Mutating an antibody Fv against UPF0434 protein dsat_2422

The target was the bacterial UPF0434 protein dsat_2422: MALNPELLQILVCPRCKADIELTPEEDGLICRACGVAYPIVDDIPVMLVEEAIPLNEWEEKRPSAKK

The starting Fv, with each chain numbered sequentially, was: VH: QVQLQQPGAELVKPGASVKLSCKASGYTFTDISANWVKQRPGQGLEWIGNVFSDFNLINYNEKFKNKATLTVDTSSSTAYMQLSSLTSDDSAFYYCVRLEGILWAYWGQGTLVTVSA VL: EIVMTQAAPSVPVTPGESVSISCRSSKSLRLSKGNTYLNWFLQRPGQSPQLLIYRASDRYSGVPDRFSGSGSETAFTLRTSRVEAEDVGVYYCMQNVEALATFGSGTKLELK

This is the structural model for those sequences.
């Protein structure tokens, strides 16, 4: 089930409040300014600073890669 | 009201290292994330890297990856940048910058590093 | 890397004039929600840079309203009406649309 588009419009980076963008695989939300992505697990965005994954580690650690 | 305290100057010899400090005051926050910027005298600005203390994340400009080492000390609200293997090209002002959200609002006065043989 | 270009290295001014300073980026600084992550700084002689404009057009707290920013995507303008002596210095544009921040080369505002 895809993430609700209306929710995407209101979500911001919890750290810097900048706009976030969906990853191409739709398994994360990128904050380009911070250089991290927040995982989406079972269609639930994990918008917690401590769960953010650096973009240079994203391909290895993203939710879909672990399956 | 927010103040970032940096030493005014450092005189160092080629080949040595220097550790620059940036102490925040006037804050009540526990987060001491910082950005570092280089400016050679009379020239432009270059981003070196940052530390996000709350992400436990350090980002480097590739140009400075083997030159700079960024750390933080949360107990003293101080961010540090160590510059290694100094050459005359490292002579510059070095600013610390703290963000207000995404805003580059709080700049230290800069430390002038002079590398002199 | 996003390259920021300020074509004019300096602009001579007479106090009271209005001036514009231009900046271009090699890539769009606009994200999907329409926000544009372009900033302007003033560095007065002997001082550190200070933030003037963020998100292309938003004035930072305490910045006089004679400063305004405009532009979109890749082309940006900082305007100051009624230039004052304390406006002398070097103006830098900077993008923070991504973590690797980059600055323009600066445009010096000089009294004639």
């Amino acid at each position: 089930m895809a993430l609700n588009p209306e929710l995407l419009q209101i979500l911001v980076c919890p750290r810097c409040k900048a706009d976030i963008e969906l990853t191409p695989e739709e398994d994360g939300l990128i904050c380009r300014a911070c250089g991290v992505a927040y995982p989406i697990v079972d269609d639930i965005p994990v918008m917690l600073v401590e769960e953010a994954i650096p973009l240079n580690e994203w391909e290895e650690k993203r939710p879909s890669a672990k399956k | 009201q927010v103040q970032l305290q940096q030493p005014g100057a450092e005189l160092v010899k080629p080949g040595a290292s220097v550790k620059l400090s940036c102490k925040a005051s006037g804050y009540t926050f526990t987060d001491i994330s910082a950005n570092w910027v280089k400016q050679r005298p009379g020239q432009g600005l270059e981003w070196i890297g940052n530390v996000f203390s709350d992400f436990n994340l350090i980002n480097y400009n590739e140009k400075f990856k083997n030159k700079a080492t960024l750390t933080v000390d949360t107990s003293s609200s101080t961010a540090y940048m160590q510059l290694s293997s100094l050459t005359s090209d490292d002579s510059a002002f070095y600013y610390c910058v703290r963000l207000e959200g995404i805003l580059w609002a709080y700049w230290g006065q800069g430390t002038l590093v002079t590398v002199s043989a | 890397e996003i390259v920021m270009t300020q074509a004019a290295p300096s602009v001579p001014v007479t106090p009271g004039e209005s001036v514009s300073i231009s900046c271009r980026s090699s890539k769009s600084l606009r994200l999907s929600k329409g926000n544009t992550y372009l900033n302007w700084f003033l560095q007065r002689p002997g001082q550190s840079p200070q933030l003037l404009i963020y998100r292309a057009s938003d004035r930072y707290s305490g910045v006089p309203d004679r400063f305004s920013g405009s532009g979109s995507e890749t082309a940006f303008t900082l305007r100051t009406s009624r230039v004052e002596a304390e406006d002398v210095g070097v103006y830098y544009c900077m993008q923070n649309v991504e973590a690797l921040a980059t600055f323009g080369s600066g445009t010096k505002l000089e009294l004639k």

All structures and effects on binding described here were predicted by computer, and none was measured in a laboratory.

The first mutant changed VH phenylalanine 55 to arginine and VL serine 32 to phenylalanine, and as a result predicted affinity decreased. VH Phe55 had nestled among target Arg15, Cys34, Val36, Tyr38, Val49 and Ala52, while VL Ser32 had only grazed target Ile20 and Glu21. The mutant could not be placed reliably on the target. A positive charge would plausibly suit neither the hydrophobic patch nor its arginine, but the two mutations were not separated. The starting design remained the running best.

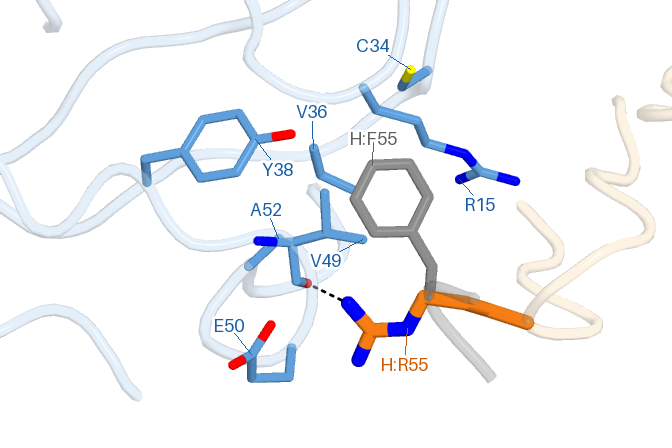
VH phenylalanine 55 (gray) to arginine (orange), with target residues including Arg15, Val36 and Val49 in blue. Dashes in these pictures mark polar contacts in a single prediction; the text counts only contacts that most of the models share.

For VH phenylalanine 52 to glutamate, computed binding was weaker. The ring, in CDR-H2, had rested against target Arg15 and Cys34, and no dependable binding arrangement emerged with glutamate. Although an acid can pair with arginine, this position seemed to call for a flat surface instead.

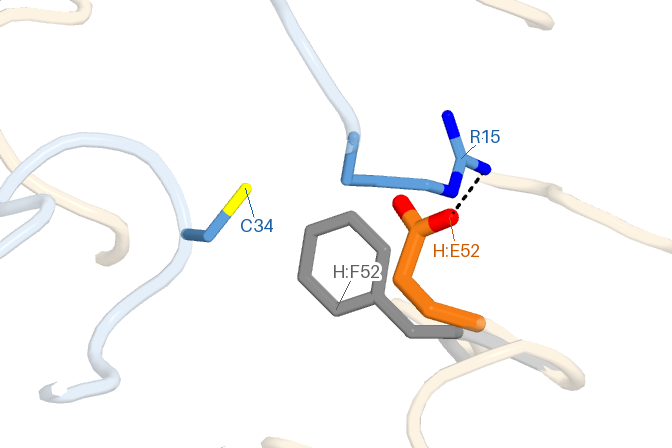
VH phenylalanine 52 to glutamate, beside target Arg15 and Cys34.

When VL glutamate 98 was changed to valine, binding was expected to be poorer. This CDR-L3 glutamate had lain against target Arg32 and formed a salt bridge with it. The mutant's contacts were uncertain, but valine has no charge to offer, so the missing ion pair was a likely cause.

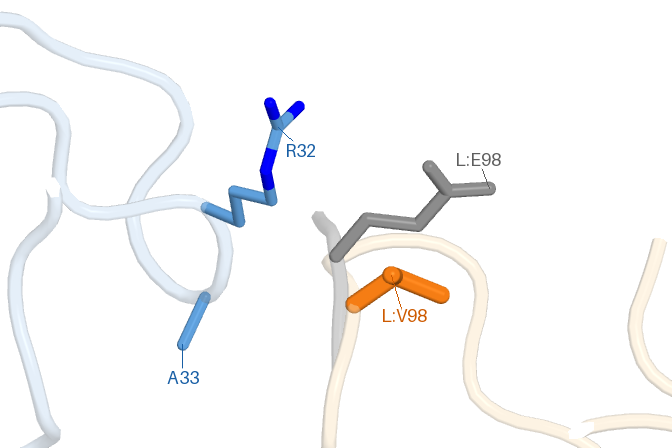
VL glutamate 98 to valine, near target Arg32 and Ala33.

After the mutation of VH phenylalanine 52 to histidine, predicted affinity held roughly steady. Where phenylalanine had contacted target Arg15 and Cys34, histidine only brushed Cys34. Elsewhere, VH Ile102 gained contact with target Ala18, and VL Lys33 lost a hydrogen bond to the backbone of target Gln9. Another aromatic ring was apparently easier to accept than glutamate, but it brought no advantage and was not kept.

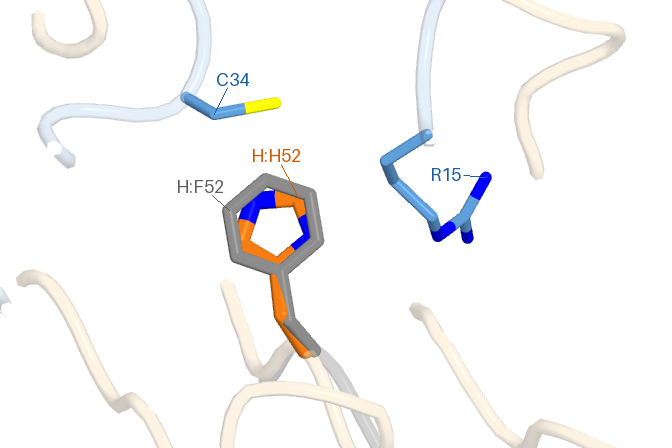
VH phenylalanine 52 to histidine, beside target Arg15 and Cys34.

The computation for VH leucine 57 to lysine gave weaker binding. Leucine had made a nonpolar contact from CDR-H2 to target Pro54, and the lysine's placement was unresolved. Proline offers a small hydrocarbon surface and no countercharge, which probably made leucine the better partner.

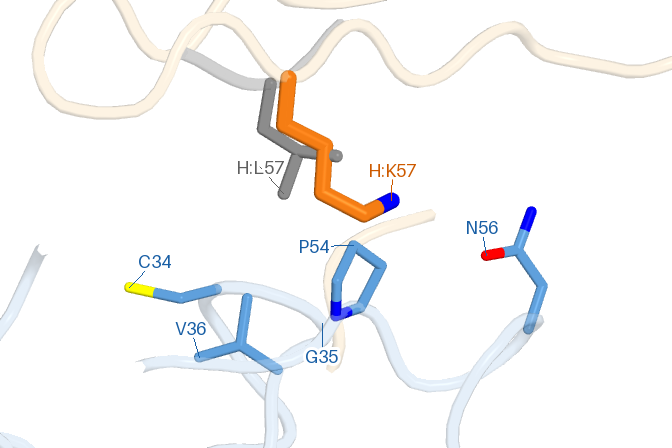
VH leucine 57 to lysine, overlaid on the earlier complex near target Val36 and Pro54.

With VH aspartate 31 changed to glycine, binding was expected to be poorer. The aspartate, in CDR-H1, had formed a salt bridge with target Arg15. No trustworthy complex was obtained for the mutant. Glycine removes the charge and can also loosen a loop, and either effect could have contributed.

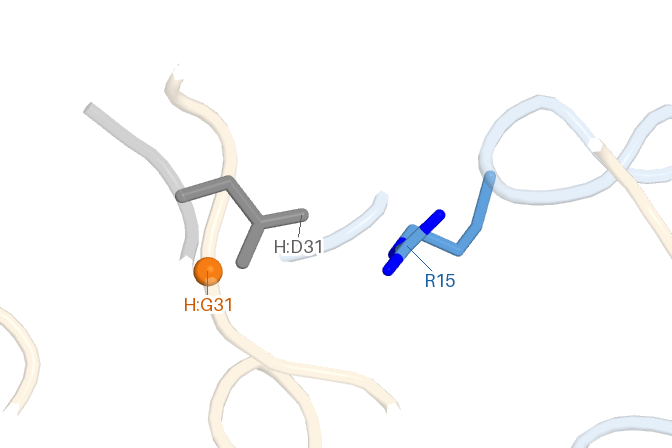
VH aspartate 31 to glycine, beside target Arg15.

The next mutant, still built on the starting design, combined VH serine 33 to aspartate with VL valine 97 to isoleucine. As a result, predicted affinity increased. Serine had hydrogen-bonded to target Arg15, whereas aspartate lay against it and formed a salt bridge. Valine had scarcely reached target Arg32 and Ala33, whereas the longer isoleucine leaned on Arg32. VH Asn59 also gained a hydrogen bond to the backbone of target Cys34, while VL Leu31 lost contact with target Arg32. Charge pairing and fuller packing could each have helped, and both mutations entered the new running best.

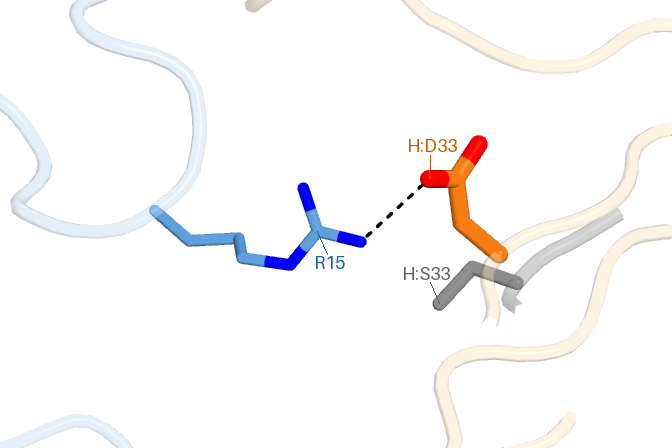
VH serine 33 to aspartate, beside target Arg15.

For VL leucine 31 to tyrosine together with VL lysine 33 to histidine, computed binding was essentially unaltered. In CDR-L1, tyrosine kept leucine's contact with target Asp19 and added Glu21. Histidine still touched target Gln9, but gave up lysine's contact with Asp19 and its hydrogen bonds to the backbones of Leu8 and Leu11. VL Asn35 traded packing against target Asp19 for a backbone hydrogen bond, and VH Ile102 lost its backbone bond with target Cys16. Gains and losses may have cancelled, and neither mutation was carried forward.

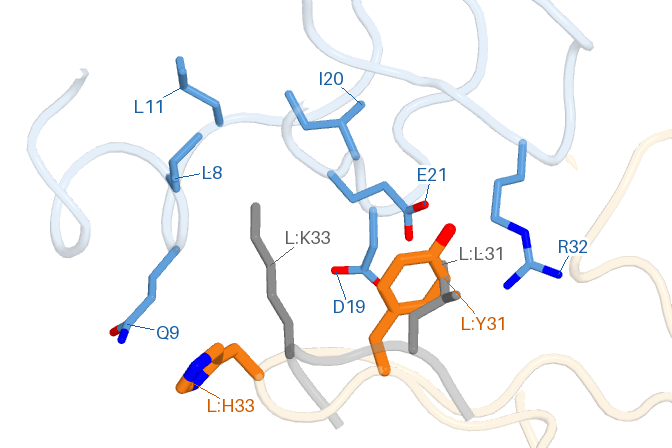
VL leucine 31 to tyrosine and VL lysine 33 to histidine, with target residues including Gln9, Asp19 and Glu21.

When VL tyrosine 37 was changed to leucine, binding was expected to be far poorer. This CDR-L1 tyrosine had covered target Ala18 and Asp19 and hydrogen-bonded to both the backbone and the side chain of Asp19. The mutant had no well-defined position on the target. Leucine is shorter and lacks a hydroxyl, so the large loss probably reflected both reach and hydrogen bonding.

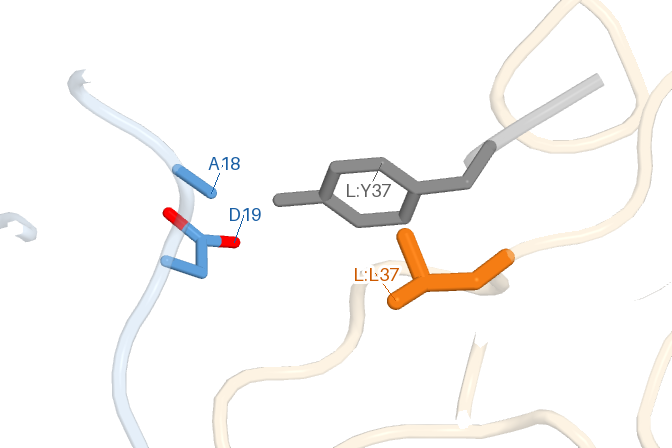
VL tyrosine 37 to leucine, near target Ala18 and Asp19.

As a result of mutating VL glutamate 98 to tryptophan, predicted affinity fell sharply. Glutamate had supplied a salt bridge to target Arg32, and tryptophan's contacts could not be established. Since both a small and a large uncharged replacement had fared worse, the negative charge appeared to be what mattered, with bulk perhaps an added burden here.

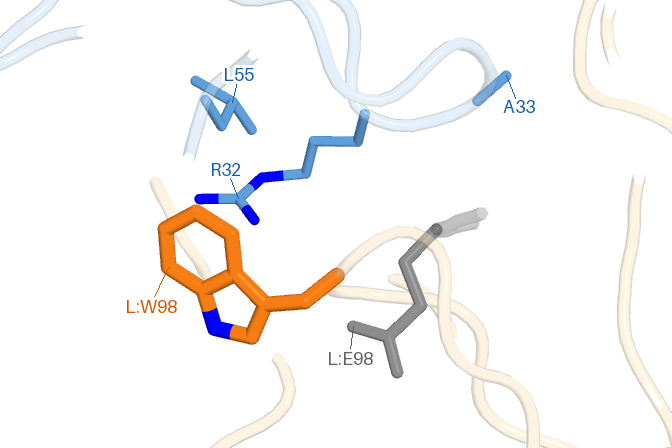
VL glutamate 98 to tryptophan, near target Arg32, Ala33 and Leu55.

Computed binding for VH phenylalanine 55 to leucine was weaker. Leucine still met target Arg15, Cys34 and Val49, but no longer reached Val36 or Ala52. VH Asp33 also stopped packing against target Arg15, and hydrogen bonds from VH Asn59 and VH Ile102 to the target backbone disappeared. Hydrophobicity alone thus seemed insufficient: the broad ring may have filled the patch and steadied neighboring loops.

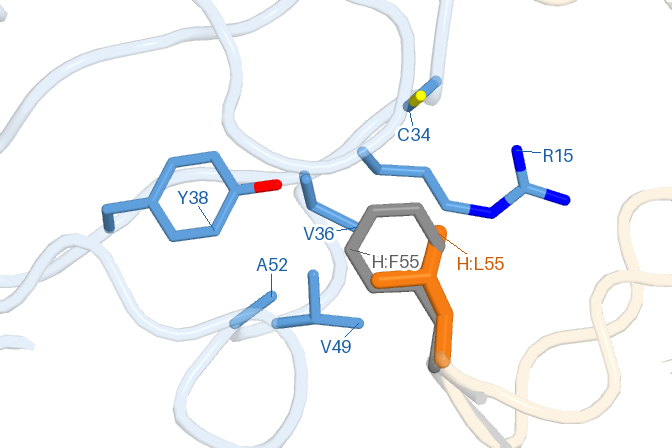
VH phenylalanine 55 to leucine, among target residues including Val36, Val49 and Ala52.

With VH aspartate 33 changed to alanine and VL isoleucine 97 to valine, binding was expected to be much poorer. The old residues had provided a salt bridge to target Arg15 and packing against target Arg32, respectively, and the new ones could not be located with confidence. This mutant differed from the starting design only in having alanine instead of serine at VH 33, which suggested that a polar partner for target Arg15 mattered there. Both mutations were discarded.

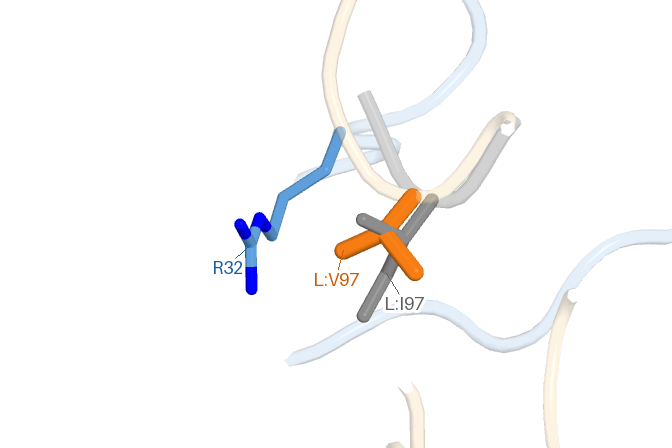
VL isoleucine 97 to valine, overlaid on the earlier complex beside target Arg32.

Following the mutation of VL alanine 99 to tyrosine, predicted affinity increased. Alanine had formed a main-chain hydrogen bond with the backbone of target Arg32. Tyrosine preserved it and also settled against target Gly35. Glycine leaves its backbone accessible, which likely suited a flat ring. This mutant became the running best.

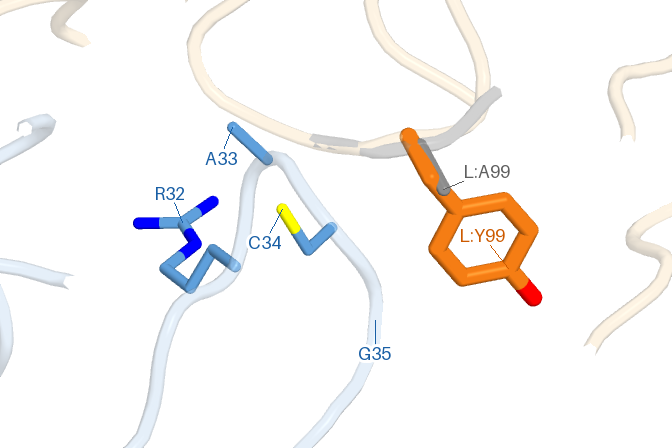
VL alanine 99 to tyrosine, alongside target Arg32 through Gly35.

For VL tyrosine 99 to methionine, computed binding was weaker. Methionine kept the backbone bond to target Arg32 and the contact with Gly35, and added Cys34. VL Leu31 regained contact with target Arg32, while VH Ile102 lost its packing against target Cys16. These exchanges did not clearly explain the decline, although a rigid ring may cost less to immobilize than a flexible chain. Tyrosine stayed.

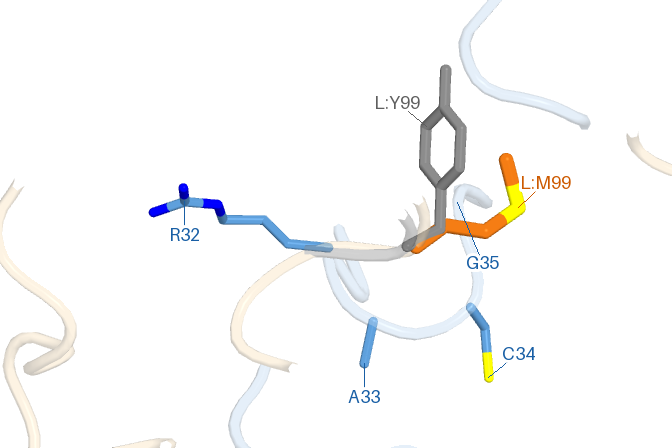
VL tyrosine 99 to methionine, alongside target Arg32 through Gly35.

When VH glycine 101 was changed to aspartate, binding was expected to be better. The CDR-H3 glycine had only skimmed target Cys16. Aspartate pressed against target Cys16 and Lys17 and formed a salt bridge with the lysine, apparently exploiting a positive charge that the antibody had left unpaired. The mutation joined the running best.

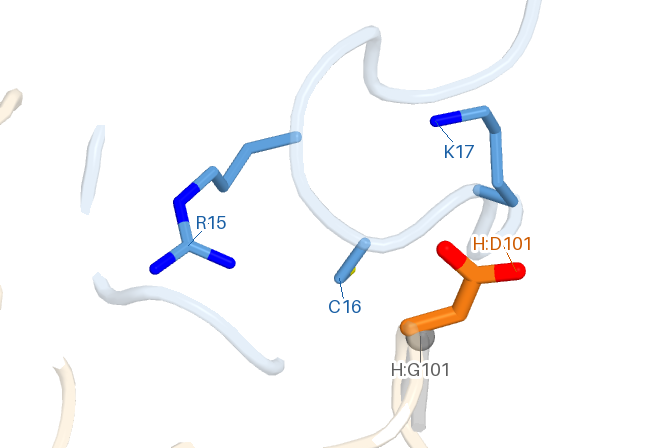
VH glycine 101 to aspartate, near target Arg15, Cys16 and Lys17.

The best design overall carried VH Asp33, VH Asp101, VL Ile97 and VL Tyr99. Its interface was modelled with confidence, and its predicted binding was far better than that of the start. Its sequence was: VH: QVQLQQPGAELVKPGASVKLSCKASGYTFTDIDANWVKQRPGQGLEWIGNVFSDFNLINYNEKFKNKATLTVDTSSSTAYMQLSSLTSDDSAFYYCVRLEDILWAYWGQGTLVTVSA VL: EIVMTQAAPSVPVTPGESVSISCRSSKSLRLSKGNTYLNWFLQRPGQSPQLLIYRASDRYSGVPDRFSGSGSETAFTLRTSRVEAEDVGVYYCMQNIEYLATFGSGTKLELK

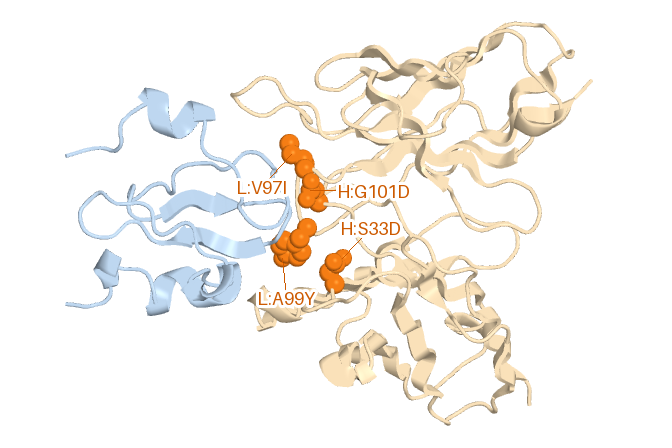
The final complex, with the target in pale blue, the Fv in pale orange and the mutated side chains as orange spheres.

Taken together, the predictions favored acidic side chains facing the target's basic ones: VH Asp33 and Asp54 at Arg15, VH Asp101 at Lys17, and VL Glu98 at Arg32. VH Asp31 was also preferred to glycine, although its salt bridge was absent from the final model. Around these charges, they favored rings at VH 52, VH 55 and VL 99, with aliphatic packing from VH Leu57 and VL Ile97, and hydrogen bonds from VL Tyr37 to target Asp19. They argued against stripping away the acids, putting charges at the packing positions VH 52, VH 57 and probably VH 55, and replacing the rings at VH 55, VL 37 or VL 99 with nonaromatic side chains.